# Designing a nanobody against archaeal HypC

The target was HypC, an archaeal hydrogenase assembly protein, or possibly one domain of it. Its site spanned several strands, the neighboring loops and part of a helix, mixing hydrophobic and polar side chains.

Target sequence: MCLAIPGKVVSIDKEKGFATVNYSGEQRKASTQLVEVKPGDYVIVQAQFIIQKIPKKEALEAIKVWQENEKK

Starting nanobody (VHH, 124 residues): QVQLQESGGGLVQAGGSLRLSCAASGRTSSINAMGWFRQAPGKEREFVATVVISNGKLVYADFVKGRFTLSRDNAKNMVYLQMNSLKPEDTAVYYCGAASRELSGGREYFIFYWGQGTQVTVSS

Folding the sequences together gives this model.
């Protein structure tokens, strides 16, 4: 089990209700059905749903910590 | 706070049908979205079909392609997944999932609750 890492919203498909979320160059889709977002927002995703929007400063700090501890 | 119980899984031949049921109990008034997810061995859990409770909007994963239909009981504590034209690729454990809105420290977030899962096996 891994802790959720924040991703950055890069684009939104409002008609289908999905956002494209970037994780260090890897992009994944996530539903916007629960949380309204815009490009540039930092988010937590679970089960392909955006479940939380978090402030940029906190997101960048979390991403940095995760990258420094990226070991199994 | 929210308990989910799935039923209706089983073994079926390719081309066949199954109907999955999910009953929610506990603090069901806090549920904002409910639906079905699946996980095959060695793969991540992926969404299959969900409904937003407040507006009734249904969303299906692309692989469904009209084969599955999500529906709700009028009491909104039950959701169903009618699965038709089943393929061996649909073999997975199917989980009912419900998203509940939480507010802590002035921040909104959602928590997913999960059932124990029901096995669907599609043989060729």
């Amino acid at each position: 089990m891994c802790l959720a890492i924040p991703g950055k919203v890069v684009s939104i498909d409002k008609e289908k209700g999905f956002a494209t979320v970037n994780y260090s160059g890897e992009q994944r889709k996530a539903s916007t059905q629960l949380v309204e977002v815009k490009p540039g927002d930092y988010v937590i995703v679970q089960a392909q749903f955006i479940i939380q929007k978090i402030p940029k400063k906190e997101a960048l700090e979390a991403i940095k910590v995760w990258q420094e501890n990226e070991k199994k | 706070q929210v308990q989910l119980q799935e039923s209706g899984g089983g073994l079926v031949q390719a081309g066949g049908s199954l109907r999955l049921s999910c009953a929610a109990s506990g603090r069901t008034s806090s549920i904002n979205a409910m639906g079905w997810f699946r996980q095959a061995p060695g793969k991540e859990r992926e969404f299959v079909a969900t409904v937003v409770i407040s507006n009734g909007k249904l969303v299906y994963a692309d692989f469904v392609k009209g084969r599955f239909t999500l529906s709700r009981d009028n009491a909104k504590n039950m959701v169903y997944l009618q699965m038709n034209s089943l393929k061996p690729e649909d073999t997975a454990v199917y989980y009912c999932g419900a998203a509940s809105r939480e507010l802590s420290g002035g921040r909104e977030y959602f928590i997913f609750y999960w059932g124990q899962g029901t096995q669907v096996t599609v043989s060729s």

All structures and binding changes here came from computation rather than measurement. Numbering runs sequentially along each chain, without an antibody scheme. Each design was compared with the parent sequence, meaning the best one up to that point.

## CDR3 and CDR1

F110R versus the parent sequence gave the parent a large predicted advantage. In CDR3, F110 had packed against the target's L34, V35 and I51, with a backbone-to-backbone hydrogen bond to I51. The arginine design had no reliable pose, probably because a charge suited that hydrophobic patch poorly.

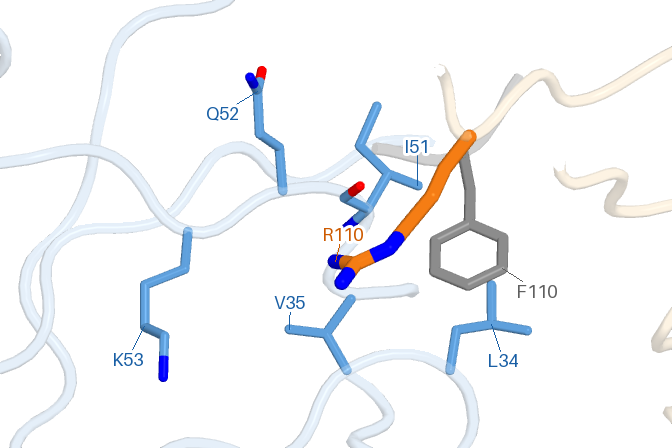
F110R overlaid on the parent pose near target L34, V35 and I51, with the old side chain gray, the new one orange and target residues blue. These views use one predicted model apiece and draw its polar contacts as dashes; the text follows the consensus of the predictions, so the two can differ.

N32I, in CDR1, was predicted to be strongly destabilizing for binding. N32 had only grazed the target's L34, and the variant could not be placed confidently. So slight a contact did not explain the loss, though asparagine may have supported the loop's shape.

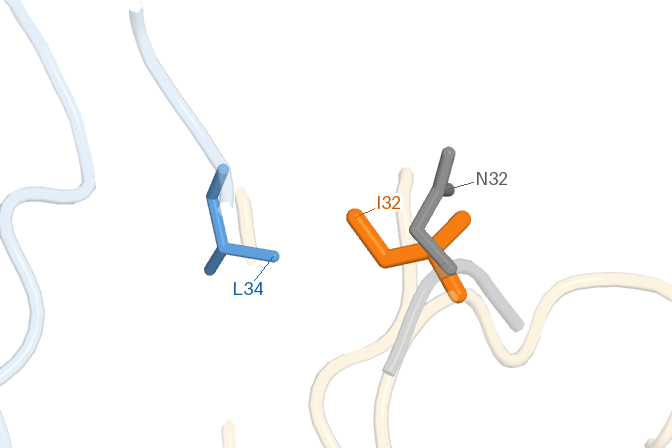
N32I beside target L34.

Relative to the parent, R107H was predicted to bind worse. In CDR3, R107 had packed on the target's P55 and formed a salt bridge with E58. Histidine, shorter and mostly uncharged, kept only the P55 contact, so the missing bridge was a likely cause. The pose also shifted, with binder F112 trading target A47 for Q46.

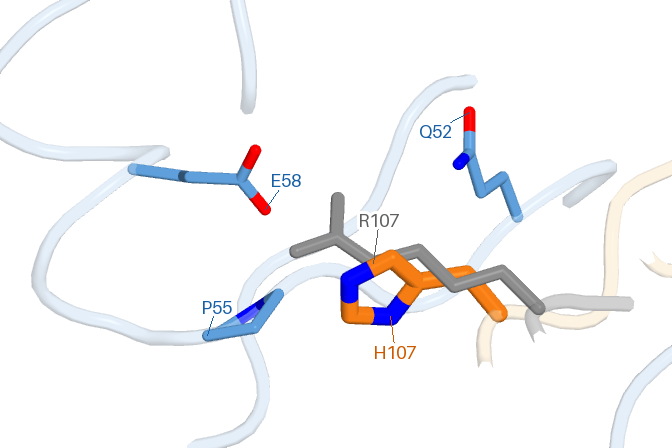
R107H with target Q52, P55 and E58.

## CDR2 and its surroundings

V59T against the parent was a predicted tie. This CDR2 valine had packed on the target's F18 and Q33. Threonine lost F18 but added a hydrogen bond to Q33, while binder F112 picked up target Q46. The gains and the loss may have roughly cancelled, and the parent was retained.

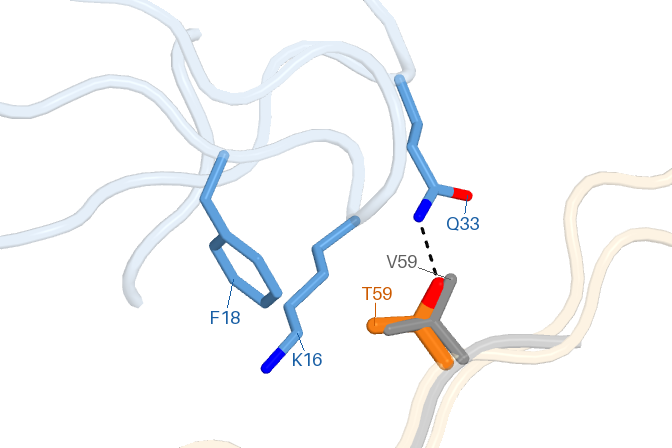
V59T with target K16, F18 and Q33.

V59F, R107L and F112P together were computed to be severely destabilizing for binding, and gave no dependable pose. They enlarged the CDR2 residue facing target F18 and Q33, removed the CDR3 charge that paired with E58, and replaced a CDR3 ring lying against L34, A47, F49 and I51. Any of these could have contributed.

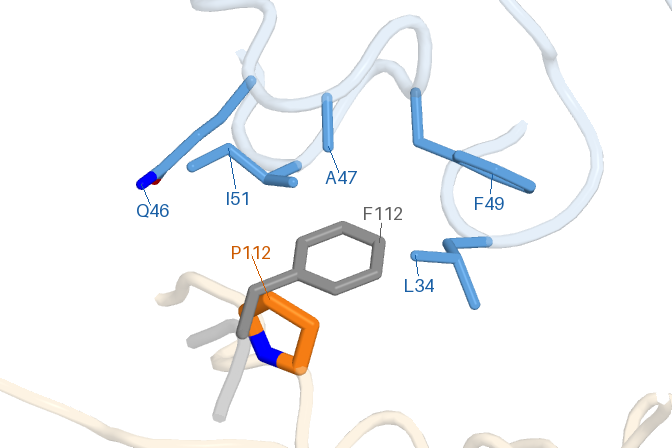
F112P with target L34, Q46, A47, F49 and I51.

V52P was predicted to bind about as well as the parent and was not kept. In CDR2, V52 had packed on the target's Q33, which proline hardly reached. That contact apparently contributed little.

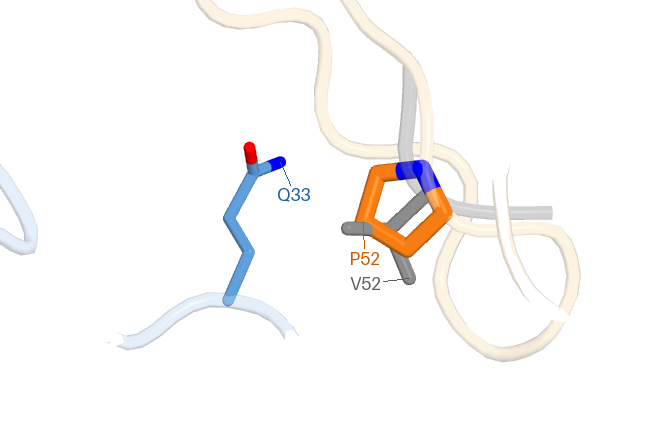
V52P beside target Q33.

With T50I versus the parent, the predicted advantage went to the variant, which became the new parent. In CDR2, T50 had hydrogen-bonded to the target's Q33 and packed on F49. Isoleucine kept only F49, and elsewhere binder V52 drew away from Q33 while F112 gained target Q46. A larger nonpolar side chain against the F49 ring was plausibly worth more than the hydrogen bond.

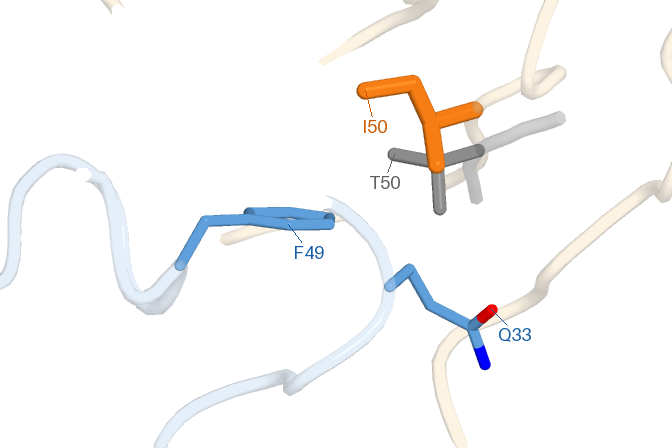
T50I with target Q33 and F49.

## Around the target's L34, Q46 and Q52

The predicted verdict on I111P, in CDR3, was a heavy loss of binding. I111 had made only marginal contact with the target's Q46, yet the proline design lacked a credible pose. Proline restricts the backbone and has no amide hydrogen, so it may have distorted the stretch carrying binder F110 and F112.

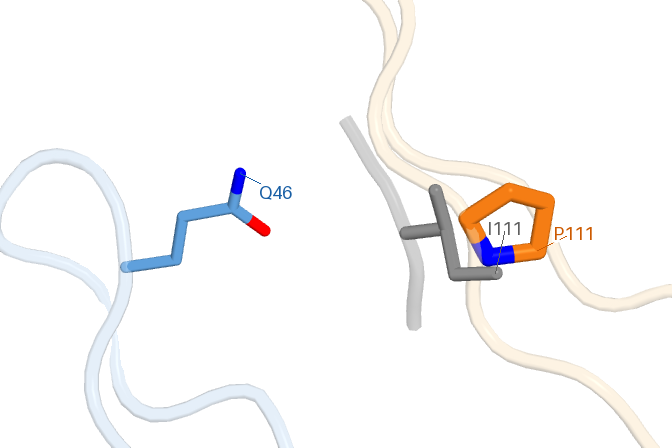
I111P overlaid on the parent pose beside target Q46.

Compared with the parent, F112G was expected to bind far worse. This CDR3 ring had covered the target's L34, Q46, A47, F49 and I51, and without it no trustworthy pose emerged. Glycine probably left that largely hydrophobic surface unfilled and loosened the loop.

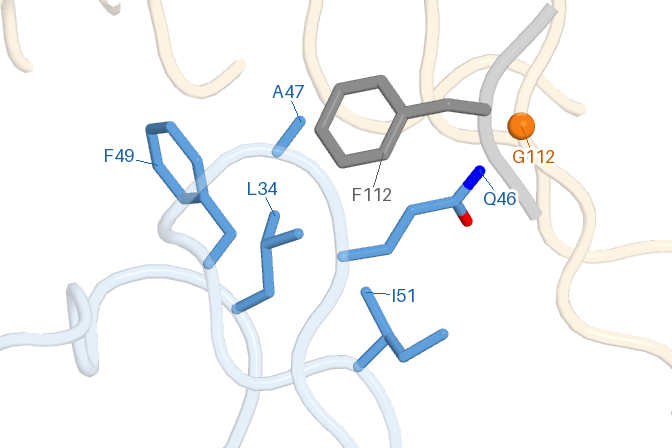
F112G overlaid on the parent pose with target L34, Q46, A47, F49 and I51.

A99D against the parent came out heavily in the parent's favor in the prediction. Near the start of CDR3, A99 had packed on the target's L34. The aspartate design could not be positioned reliably, likely because it put a larger, charged group against a leucine.

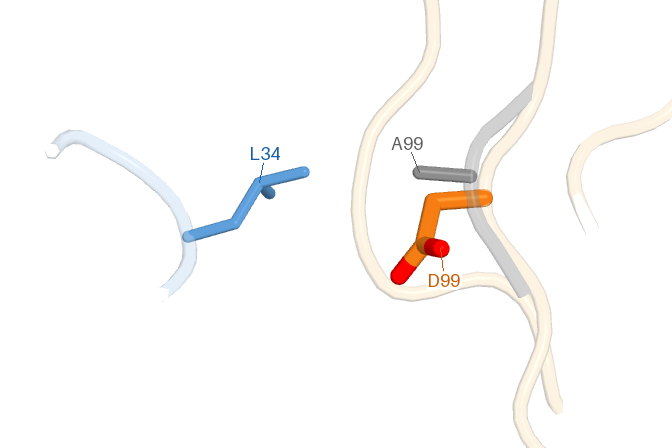
A99D overlaid on the parent pose beside target L34.

A33Y, in CDR1, was modelled as sharply destabilizing for binding. The binder's A33 had just brushed the target's L34, and tyrosine yielded no convincing pose. Its long, rigid side chain may have needed more room than was available.

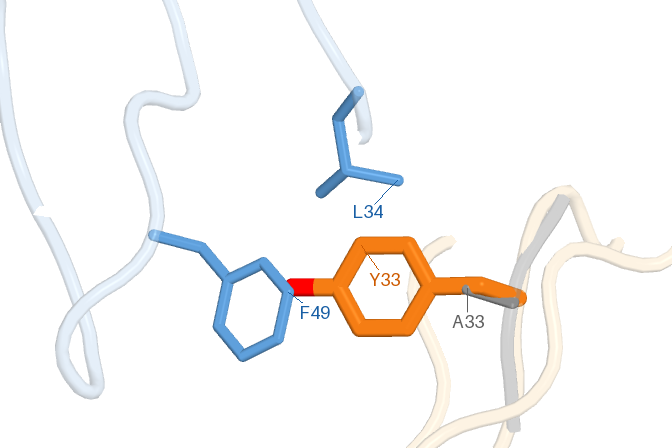
A33Y overlaid on the parent pose with target L34 and F49.

Y109R was predicted to bind better than the parent and was carried forward. Tyrosine and arginine both packed on the target's Q52 from this CDR3 position, so the contacts did not explain the gain. A flexible, polar side chain may simply have suited the spot beside a glutamine.

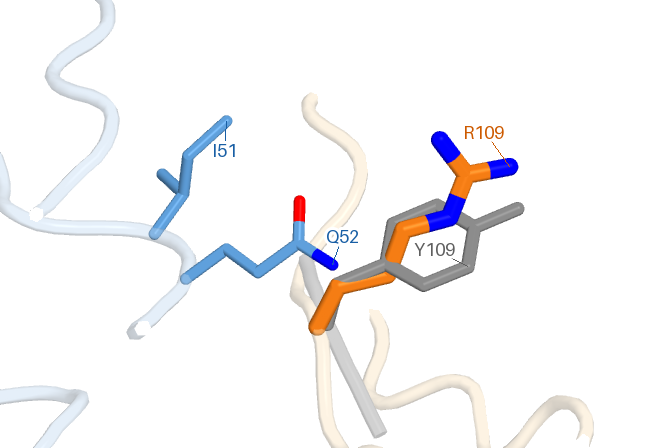
Y109R with target I51 and Q52.

## Across the CDR loops

A33L, V52L and V59T together had the predicted advantage over the parent, and all three were kept. In CDR1, binder L33 packed on the target's L34 and F49, where alanine had only skimmed L34. Leucine perhaps filled space that tyrosine could not fit into. In CDR2, L52 restored packing on the target's Q33, and T59 replaced valine's packing on Q33 with a hydrogen bond. V59T alone had tied in an earlier parent, which hinted at the leucines, but neither was tested separately.

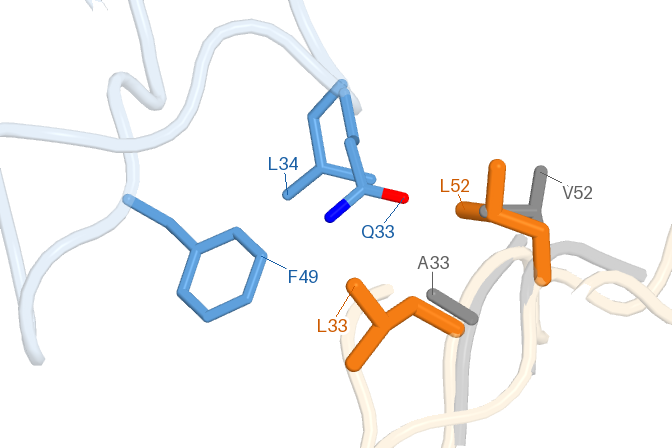
A33L and V52L with target Q33, L34 and F49.

K57E, in CDR2, was predicted to be neutral for binding and was not adopted. Lysine and glutamate both sat at the very fringe of the target's Q33, so the charge reversal probably had little to act on.

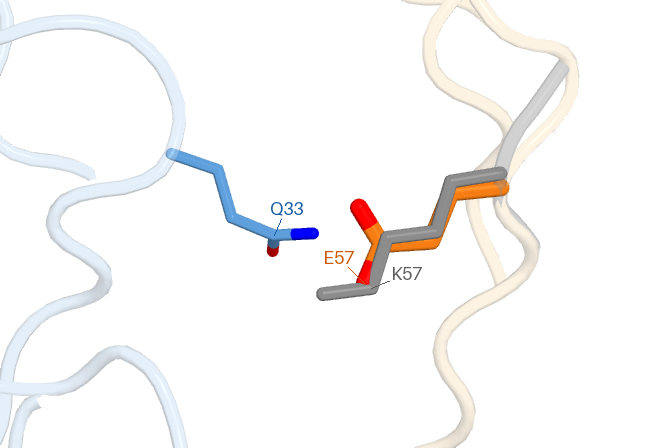
K57E beside target Q33.

Versus the parent, F110P was computed to bind much worse, and its pose was unresolved. The edit removed the CDR3 ring from the target's L34, V35 and I51, and proline could also have upset the backbone hydrogen bond with I51. As with arginine, the result suggested that this patch needed a large hydrophobic partner.

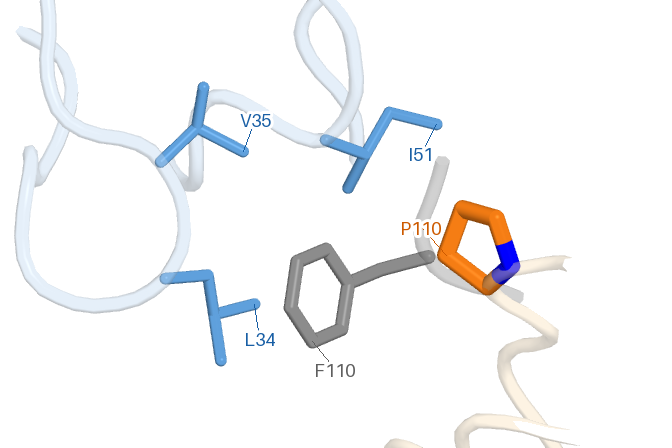
F110P overlaid on the parent pose with target L34, V35 and I51.

L33F, I50M and F110E together left the parent with a large predicted advantage. Binder L33 in CDR1 had packed on target L34 and F49, I50 in CDR2 on F49, and F110 in CDR3 on L34, V35 and I51. The variant had no reliable pose. Earlier results cast suspicion on both the charge at 110 and the ring at 33, but the effects could not be separated.

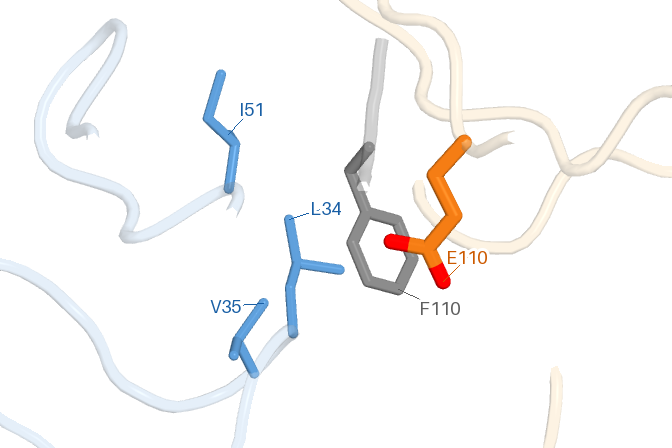
F110E overlaid on the parent pose with target L34, V35 and I51.

T59I was modelled as neutral for binding, so threonine stayed. At this CDR2 position, isoleucine swapped the hydrogen bond to the target's Q33 for packing on the same residue. Much like the V59T result, this suggested that either kind of contact served.

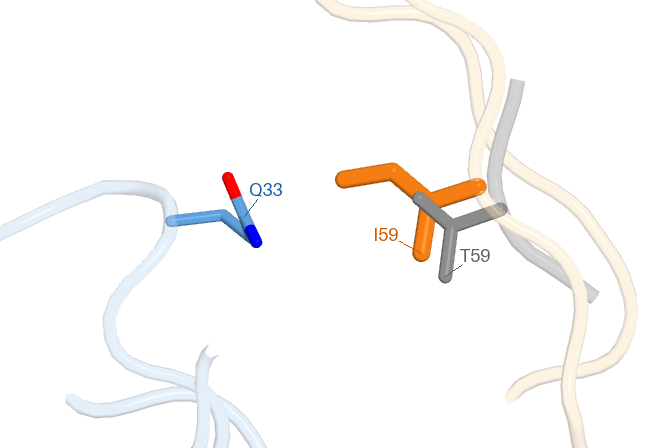
T59I beside target Q33.

## The interface as a whole

The best design carried A33L, T50I, V52L, V59T and Y109R. It was predicted to bind far better than the starting nanobody, with a confidently modelled interface.

Final sequence: QVQLQESGGGLVQAGGSLRLSCAASGRTSSINLMGWFRQAPGKEREFVAIVLISNGKLTYADFVKGRFTLSRDNAKNMVYLQMNSLKPEDTAVYYCGAASRELSGGRERFIFYWGQGTQVTVSS

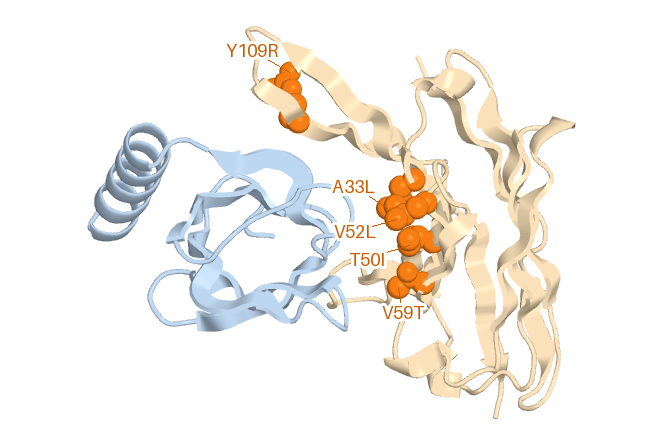
The final complex, with the target pale blue, the binder pale orange and side chains that differ from the start as orange spheres.

Above all, the predictions favored hydrophobic cover for the target's L34, V35, F49 and I51. Binder F110 and F112 supplied aromatic rings, with F110 also bonding to the I51 backbone. Isoleucine was preferred to threonine at binder position 50, and leucine fitted at 33, although its individual contribution was unknown. Framework residues F37, F47 and W114 packed around target A47 and F49, F47 also hydrogen-bonded to Q48 through the backbone, and binder E44 formed a salt bridge with target R28. None of those framework positions was varied.

At the polar edge, the predictions favored arginine at binder position 107, paired with target E58, and at 109, against Q52. The region around the target's Q33 was more forgiving, accepting valine, threonine or isoleucine at binder position 59, either charge at 57, and proline as well as valine at 52.

The predictions argued against charge at binder positions 99 and 110, proline at 110 or 111, stripping the side chain from 112, tyrosine at 33 and isoleucine at 32. Positions 32, 33 and 111 had barely met the target to begin with, so light contact was no guarantee that a residue could be changed freely.